# A nanobody against a DUF3887 domain

The target is a DUF3887 domain-containing protein from an unclassified Frateuria.

Target sequence: MPRLPALLLACLACGAGHASSLAAPCAGKASRLSETLAAHDYRGANAQLGVTMRIMFSPEQLQSNWESLTAAYGAYRSHAEAAVASDDGKDVIVRVPLSFAKGTKTLQVACSADGNGDISSLAFL

Starting nanobody, numbered sequentially along the chain: QVQLQESGGGLVQAGSSLRLACAATGSISSIRIMGWYRQAPGKQRGMVAIILRDDKIYYADSVKGRFTISRDNAKNTVYLQMNSLKPEDTATYYCHALGKRVDPRYWGFRAYWGQGTQVTVSS

Backbone model:
């Protein structure tokens, strides 16, 4: 059941015109961002961001923000597979569900053609 | 939301000066970084100059000493003074902003881009 809808969604993205060259790299960056934060590799997390975002989100800022999440929601446990939430050829939005001991948060990133395909938006939902 | 409008581009000879302006409207209190990127045909969009809310400034190495970014907070406008222009400065110049999300309960940023203004420097 879930495997078939996921494959159809990928085909629908291809069928809505040319499949966006941003989608797979953006999903990869979103997953790596989740994994580096969970591993306390804040330099690796910073490296997933576009240039302006890297200036704004130093490794120290990323650490502080991640520790605020674990303070609020308990120990990190796991993340689900990154999923493309939307792809209009110019912007791709990807979501990574995160599980903590006391709740869940979803990492949402955007990657934009205007930003060389780098992460240009970041939020925890 | 933030909207960015560029002005001041044009065609000039090498050695000339131009001043670009970018006016921001909308949720301007959320803006933490403003600045300029440029893109020449066949190249990726690259940072030129940015100014942070605390007035820290960063320049690309290729423009240091020739370009100056400044901000007029009363007009919510950033300027790029471009002196000693070279043919290699030919590009579309884009205003860029990074804004903090409005909801204080979680951290996050959003990138904003203008439509671009053409700068062409002839030899």
């Amino acid at each position: 059941m879930p495997r078939l809808p996921a494959l159809l969604l990928a085909c629908l993205a291809c069928g809505a015109g040319h499949a966006s060259s941003l989608a797979a790299p953006c999903a990869g960056k979103a997953s790596r961002l989740s994994e580096t934060l969970a591993a306390h590799d804040y330099r690796g997390a910073n490296a997933q961001l576009g240039v302006t975002m890297r200036i704004m989100f130093s490794p120290e800022q990323l650490q502080s923000n991640w520790e605020s999440l674990t303070a609020a929601y308990g120990a990190y446990r796991s993340h689900a597979e990154a999923a493309v939430a939307s792809d209009d050829g110019k912007d791709v939005i990807v979501r990574v569900p995160l599980s903590f001991a006391k709740g869940t948060k979803t990492l949402q990133v955007a990657c934009s053609a205007d930003g060389n395909g780098d992460i240009s938006s970041l939020a925890f939902l | 939301q933030v909207q960015l409008q560029e002005s001041g581009g044009g065609l000039v000879q090498a050695g000339s000066s131009l001043r670009l302006a970018c006016a921001a409207t909308g949720s301007i209190s959320s803006i933490r970084i403003m600045g300029w990127y440029r893109q020449a045909p066949g190249k990726q969009r690259g940072m030129v100059a940015i100014i942070l809310r605390d007035d820290k400034i960063y320049y690309a190495d290729s423009v240091k000493g020739r370009f100056t970014i400044s901000r007029d907070n009363a007009k919510n406008t950033v300027y790029l003074q471009m002196n000693s222009l070279k043919p290699e400065d030919t590009a579309t110049y884009y205003c860029h902003a990074l804004g903090k999300r409005v909801d204080p309960r979680y951290w996050g940023f959003r990138a904003y881009w203008g439509q671009g203004t053409q700068v062409t420097v002839s030899s």

Every structure and every verdict on binding here comes from computation, not from measurement.

## CDR3 along the target strand

The first variant combines R101E and R110H in CDR3. In the starting nanobody, Arg101 hydrogen-bonds to the target's Ser121, while Arg110 only grazes Ser120 and Ser121. The modelled interface improves greatly, and this variant becomes the parent.

Glu101 gives up the hydrogen bond, but His110 settles against both serines, and the binder's Arg105 pairs its backbone with the target's Phe124. Contacts also shift elsewhere, and framework Arg45 loses its salt bridge to the target's Asp114. A compact ring may suit these small serines better than a long arginine, though neither replacement can be credited separately.

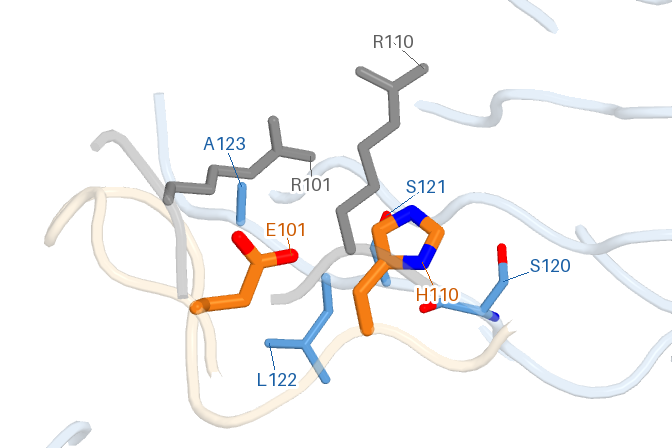
R101E and R110H near target residues Ser120 to Ala123, with old side chains in gray, new ones in orange and the target in blue. Dashes in these pictures mark polar contacts in a single prediction; the text goes by what most predictions agree on, which may be fewer bonds.

A111I enlarges a CDR3 alanine that rests against the target's Ser120 and shares a backbone hydrogen bond with it. The replacement is predicted to be beneficial and is carried forward. Ile111 keeps that bond and also reaches Thr52 and Met53 on a target helix, while the Arg45 salt bridge returns. The larger nonpolar side chain probably fills space that alanine leaves empty between strand and helix.

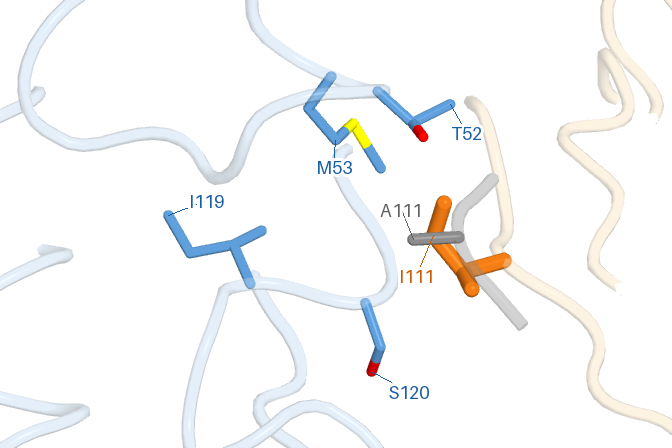
A111I with the target's Thr52, Met53, Ile119 and Ser120.

F109L removes a CDR3 ring that lies against the target's Phe57, at a position whose backbone pairs with Leu122. By the model, this variant is less likely to bind, and the parent stands. Leu109 retains both interactions, adds contact with Met53 and Leu122, and bonds to Ser121 through its backbone. These additions apparently cannot replace a flat aromatic face beside Phe57.

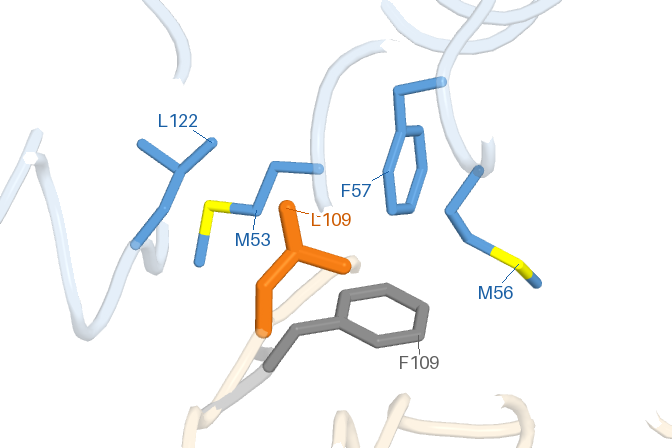
F109L among the target's Met53, Met56, Phe57 and Leu122.

## Around the Thr52–Met56 helix

In CDR1, I33F replaces an isoleucine that touches the target's Thr52 and Met56. The change is predicted to be very harmful and is dropped. The model finds no reliable placement for the nanobody, so new contacts cannot be read. A phenyl ring may simply be too bulky this close to the helix.

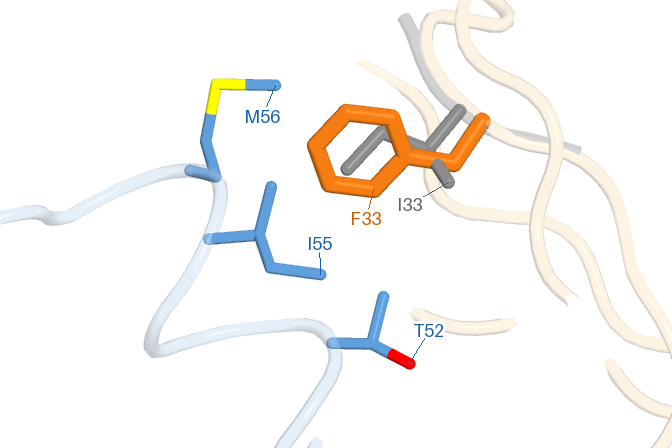
I33F beside the target's Thr52, Ile55 and Met56.

L98Y alters the CDR3 leucine that nestles among the target's Thr52, Met53 and Met56. The modelled interface deteriorates sharply, so leucine stays. Tyr98 reaches the methionines but not Thr52, and the nanobody shifts. Its Trp107 loses contact with the target's Phe57 and Asn65, along with its backbone bond to Phe124, and new contacts arise elsewhere. The site seems shaped for leucine, with the larger ring fitting only by displacing the binder.

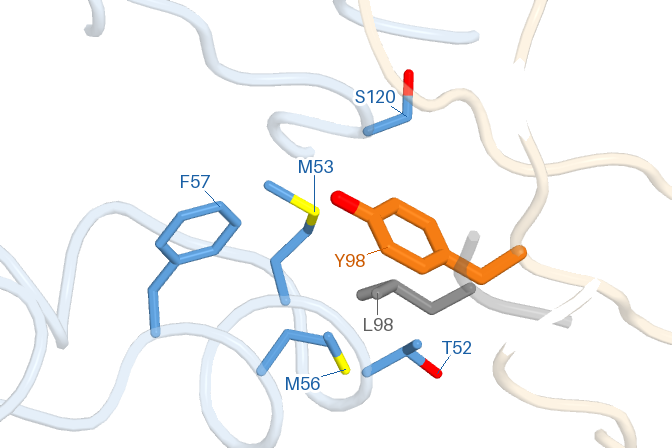
L98Y with the target's Thr52, Met53, Met56, Phe57 and Ser120.

I111E puts a carboxylate where the parent's isoleucine meets the target's Thr52, Met53 and Ser120. It is predicted to destabilize the complex severely and is not kept. Glu111 hydrogen-bonds to Thr52, but the Met53 contact and the backbone bond to Ser120 disappear, as does the bond from the binder's His96 to Thr52. Glutamate may compete with His96 while paying the cost of partly burying a charge.

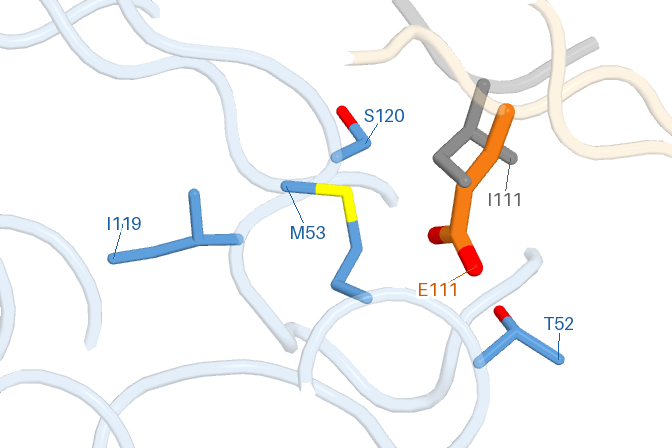
I111E near the target's Thr52, Met53, Ile119 and Ser120.

The next variant pairs Y58H in CDR2 with H96R in CDR3. The parent's Tyr58 leans on the target's Ile55, and His96 both touches and hydrogen-bonds to Thr52. Together the replacements are predicted to be strongly deleterious, and both are discarded. No trustworthy binding arrangement emerges. Arginine may be too long for the space at Thr52, or histidine too polar a partner for Ile55, and this variant cannot distinguish the two.

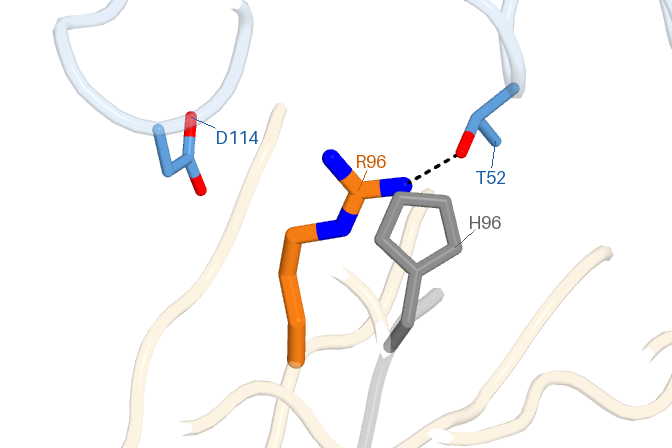
H96R with the target's Thr52 and Asp114.

L98I exchanges the binder's leucine, in contact with the target's Thr52, Met53 and Met56, for its isomer. The model makes this variant far less likely to bind, and the parent is unchanged. Ile98 touches the same residues, so the contacts do not explain the loss. Branching nearer the backbone may spoil a close fit, which would agree with the tyrosine result in suggesting that shape matters here.

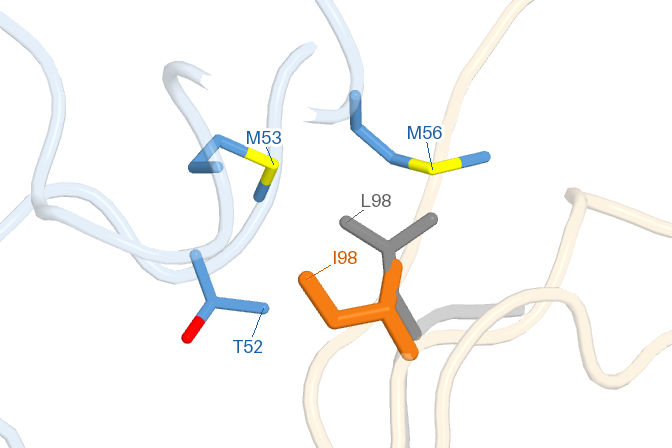
L98I against the target's Thr52, Met53 and Met56.

## The middle of CDR3 and its surroundings

F109I again replaces the ring next to the target's Phe57, at the position backbone-bonded to Leu122. The replacement is predicted to be harmful, and phenylalanine remains. Ile109 preserves those interactions and adds a Met53 contact and a backbone bond to Ser121, while framework Met47 parts from the target's Val51. Leucine and isoleucine both falling short suggests a preference for an aromatic ring over hydrophobicity alone.

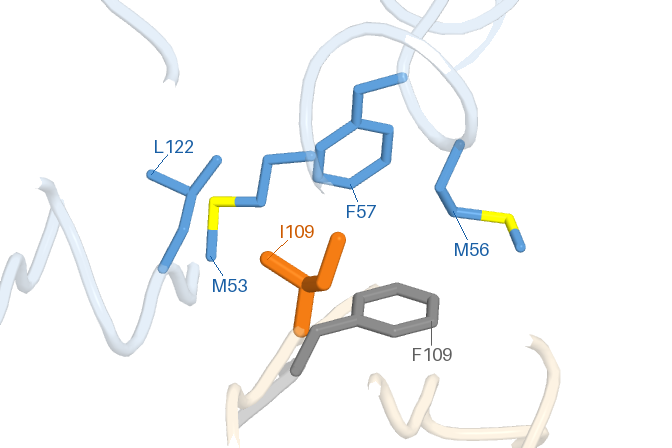
F109I among the target's Met53, Met56, Phe57 and Leu122.

D103H changes a CDR3 aspartate that has no persistent contact with the target. The modelled interface improves, giving a new parent. His103 has no lasting partner either, but the backbone of the binder's Arg105 now hydrogen-bonds to the target's Lys105. The effect is presumably indirect, perhaps through a change in the loop's preferred shape.

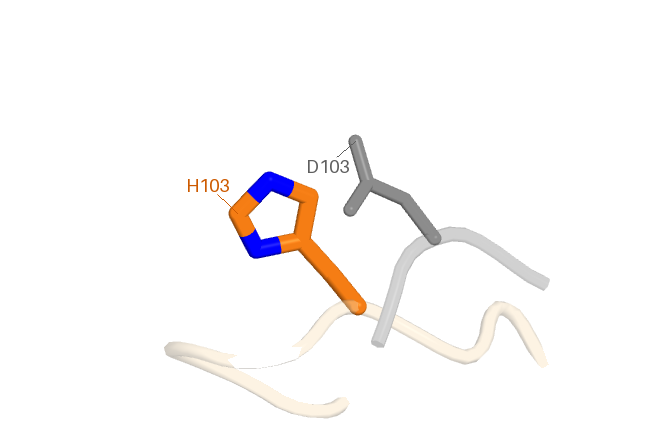
D103H, with no target residue near enough to be drawn.

Y106R replaces a CDR3 tyrosine that rests on the target's Leu125. It is predicted to be neutral and is not adopted. Arg106 merely brushes Leu125, and the backbone bond to the target's Lys105 is lost. Neither interaction appears to contribute much, which also cautions against crediting that bond for the benefit of His103.

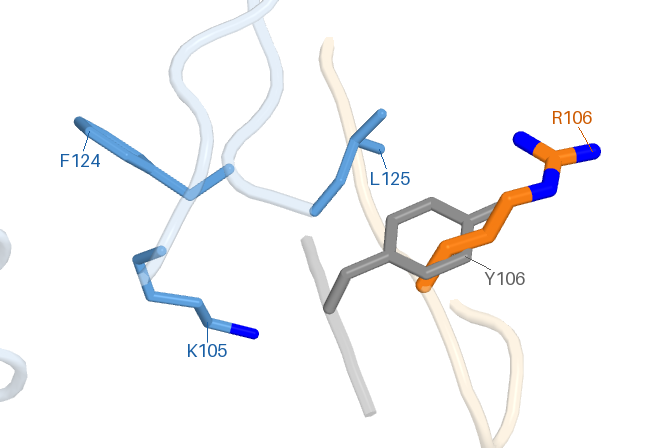
Y106R near the target's Lys105, Phe124 and Leu125.

## The helix face across the three loops

Another variant combines I33V, L52K and H96R. In the parent, Ile33 meets the target's Thr52 and Met56, Leu52 of CDR2 covers Ile55, and His96 hydrogen-bonds to Thr52. The set is predicted to destabilize the complex greatly and is rejected. The model cannot place this nanobody with any certainty. Valine may leave a gap, and lysine brings charge to a nonpolar patch. H96R is shared with an earlier variant that could not be placed, which makes it suspect, but it is never tested alone.

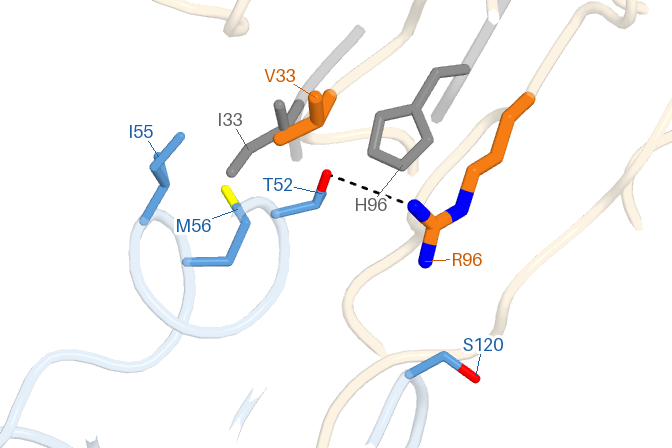
I33V and H96R with the target's Thr52, Ile55, Met56 and Ser120.

## The loop periphery and its neighbours

K100R and R105G come together in CDR3. The parent's Lys100 has no regular partner, while Arg105 bonds through its backbone to the target's Lys105. The pair is predicted to be harmless but no help, so the parent is retained. Arg100 stays clear of the target, and Gly105 only skims Lys105 and Leu125. Both side chains seem peripheral to recognition.

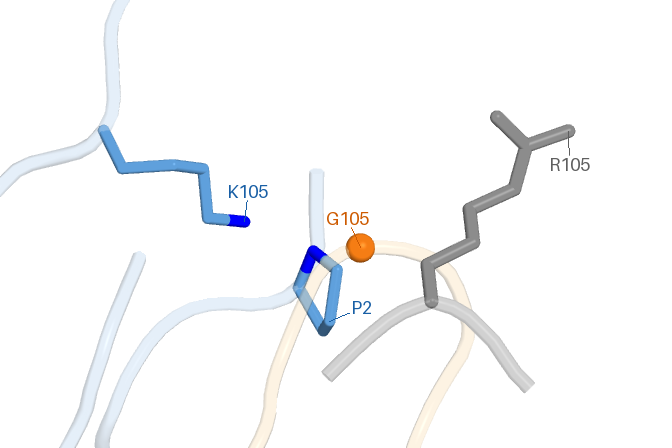
R105G with the target's Pro2 and Lys105.

R105G is then made alone, again removing the arginine whose backbone bonds to the target's Lys105. By the model, binding is about as likely as before, and arginine stays. Gly105 makes only glancing contact with Lys105, Phe124 and Leu125, and the binder's Trp107 slips away from Phe57. The result argues against opposing effects having cancelled in the previous pair.

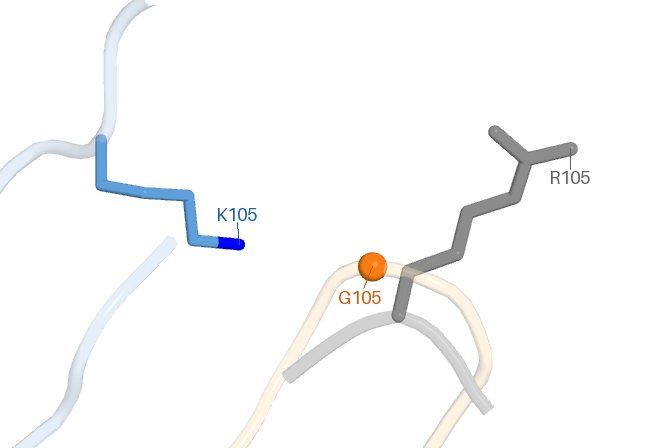
R105G beside the target's Lys105.

D55G in CDR2 is combined with Y106G and F109Y in CDR3. The parent's Asp55 makes no sustained contact, Tyr106 rests on the target's Leu125, and Phe109 lies against Met56 and Phe57 while backbone-bonded to Leu122. The combination is predicted to be helpful and becomes the parent.

Gly55 remains away from the target, Gly106 hardly reaches Lys105 and Phe124, and His103 now contacts Leu125. Tyr109 preserves the aromatic packing and the Leu122 bond, and adds a backbone bond to Ser121. That bond also forms with leucine and isoleucine, so it is unlikely to be the whole explanation. Glycine may let CDR3 settle differently, but no single replacement can claim the gain.

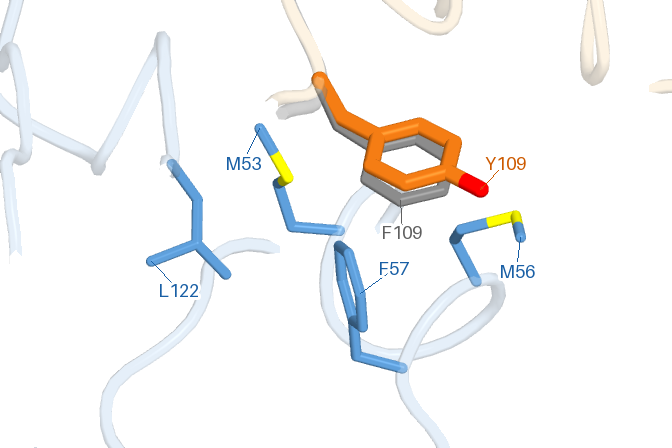
F109Y with the target's Met53, Met56, Phe57 and Leu122.

## What the target asks of a binder

The best design carries D55G, R101E, D103H, Y106G, F109Y, R110H and A111I. Its interface is modelled with confidence, and it is predicted to be far more likely to bind than the starting nanobody.

Final sequence: QVQLQESGGGLVQAGSSLRLACAATGSISSIRIMGWYRQAPGKQRGMVAIILRDGKIYYADSVKGRFTISRDNAKNTVYLQMNSLKPEDTATYYCHALGKEVHPRGWGYHIYWGQGTQVTVSS

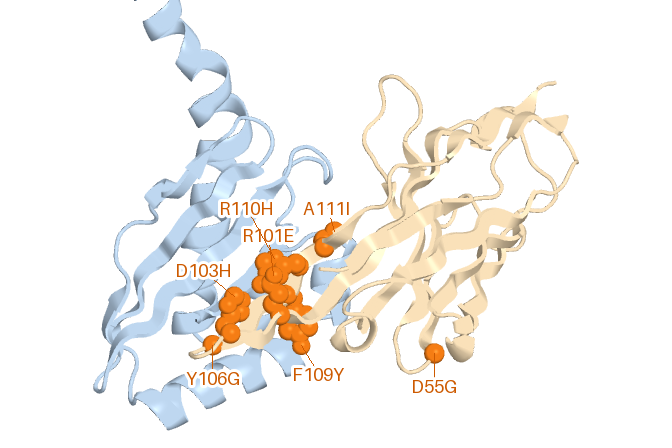
The final complex, with the target in pale blue, the binder in pale orange and side chains that differ from the start as orange spheres.

The predictions favor a closely fitted, mostly nonpolar cover for the target's helix at Thr52, Met53, Ile55 and Met56. On the binder, that means isoleucine at 33, leucine specifically at 98, and isoleucine rather than alanine or glutamate at 111. His96 and Tyr37 supply hydrogen bonds to Thr52, while Ile50, Leu52 and Tyr58 cover Ile55, although none of these is tested singly.

They also favor an aromatic ring at binder position 109 beside the target's Phe57, within a CDR3 whose backbone pairs with Ser120, Leu122 and Phe124. Trp107 and the framework salt bridge from Arg45 to Asp114 are present in the best design, but neither residue is varied. Binder positions 100, 105 and 106 appear tolerant. The changes to avoid, by the model, are bulky rings at 33 or 98, altered branching at 98, aliphatic side chains at 109 and, probably, new charges against the helix.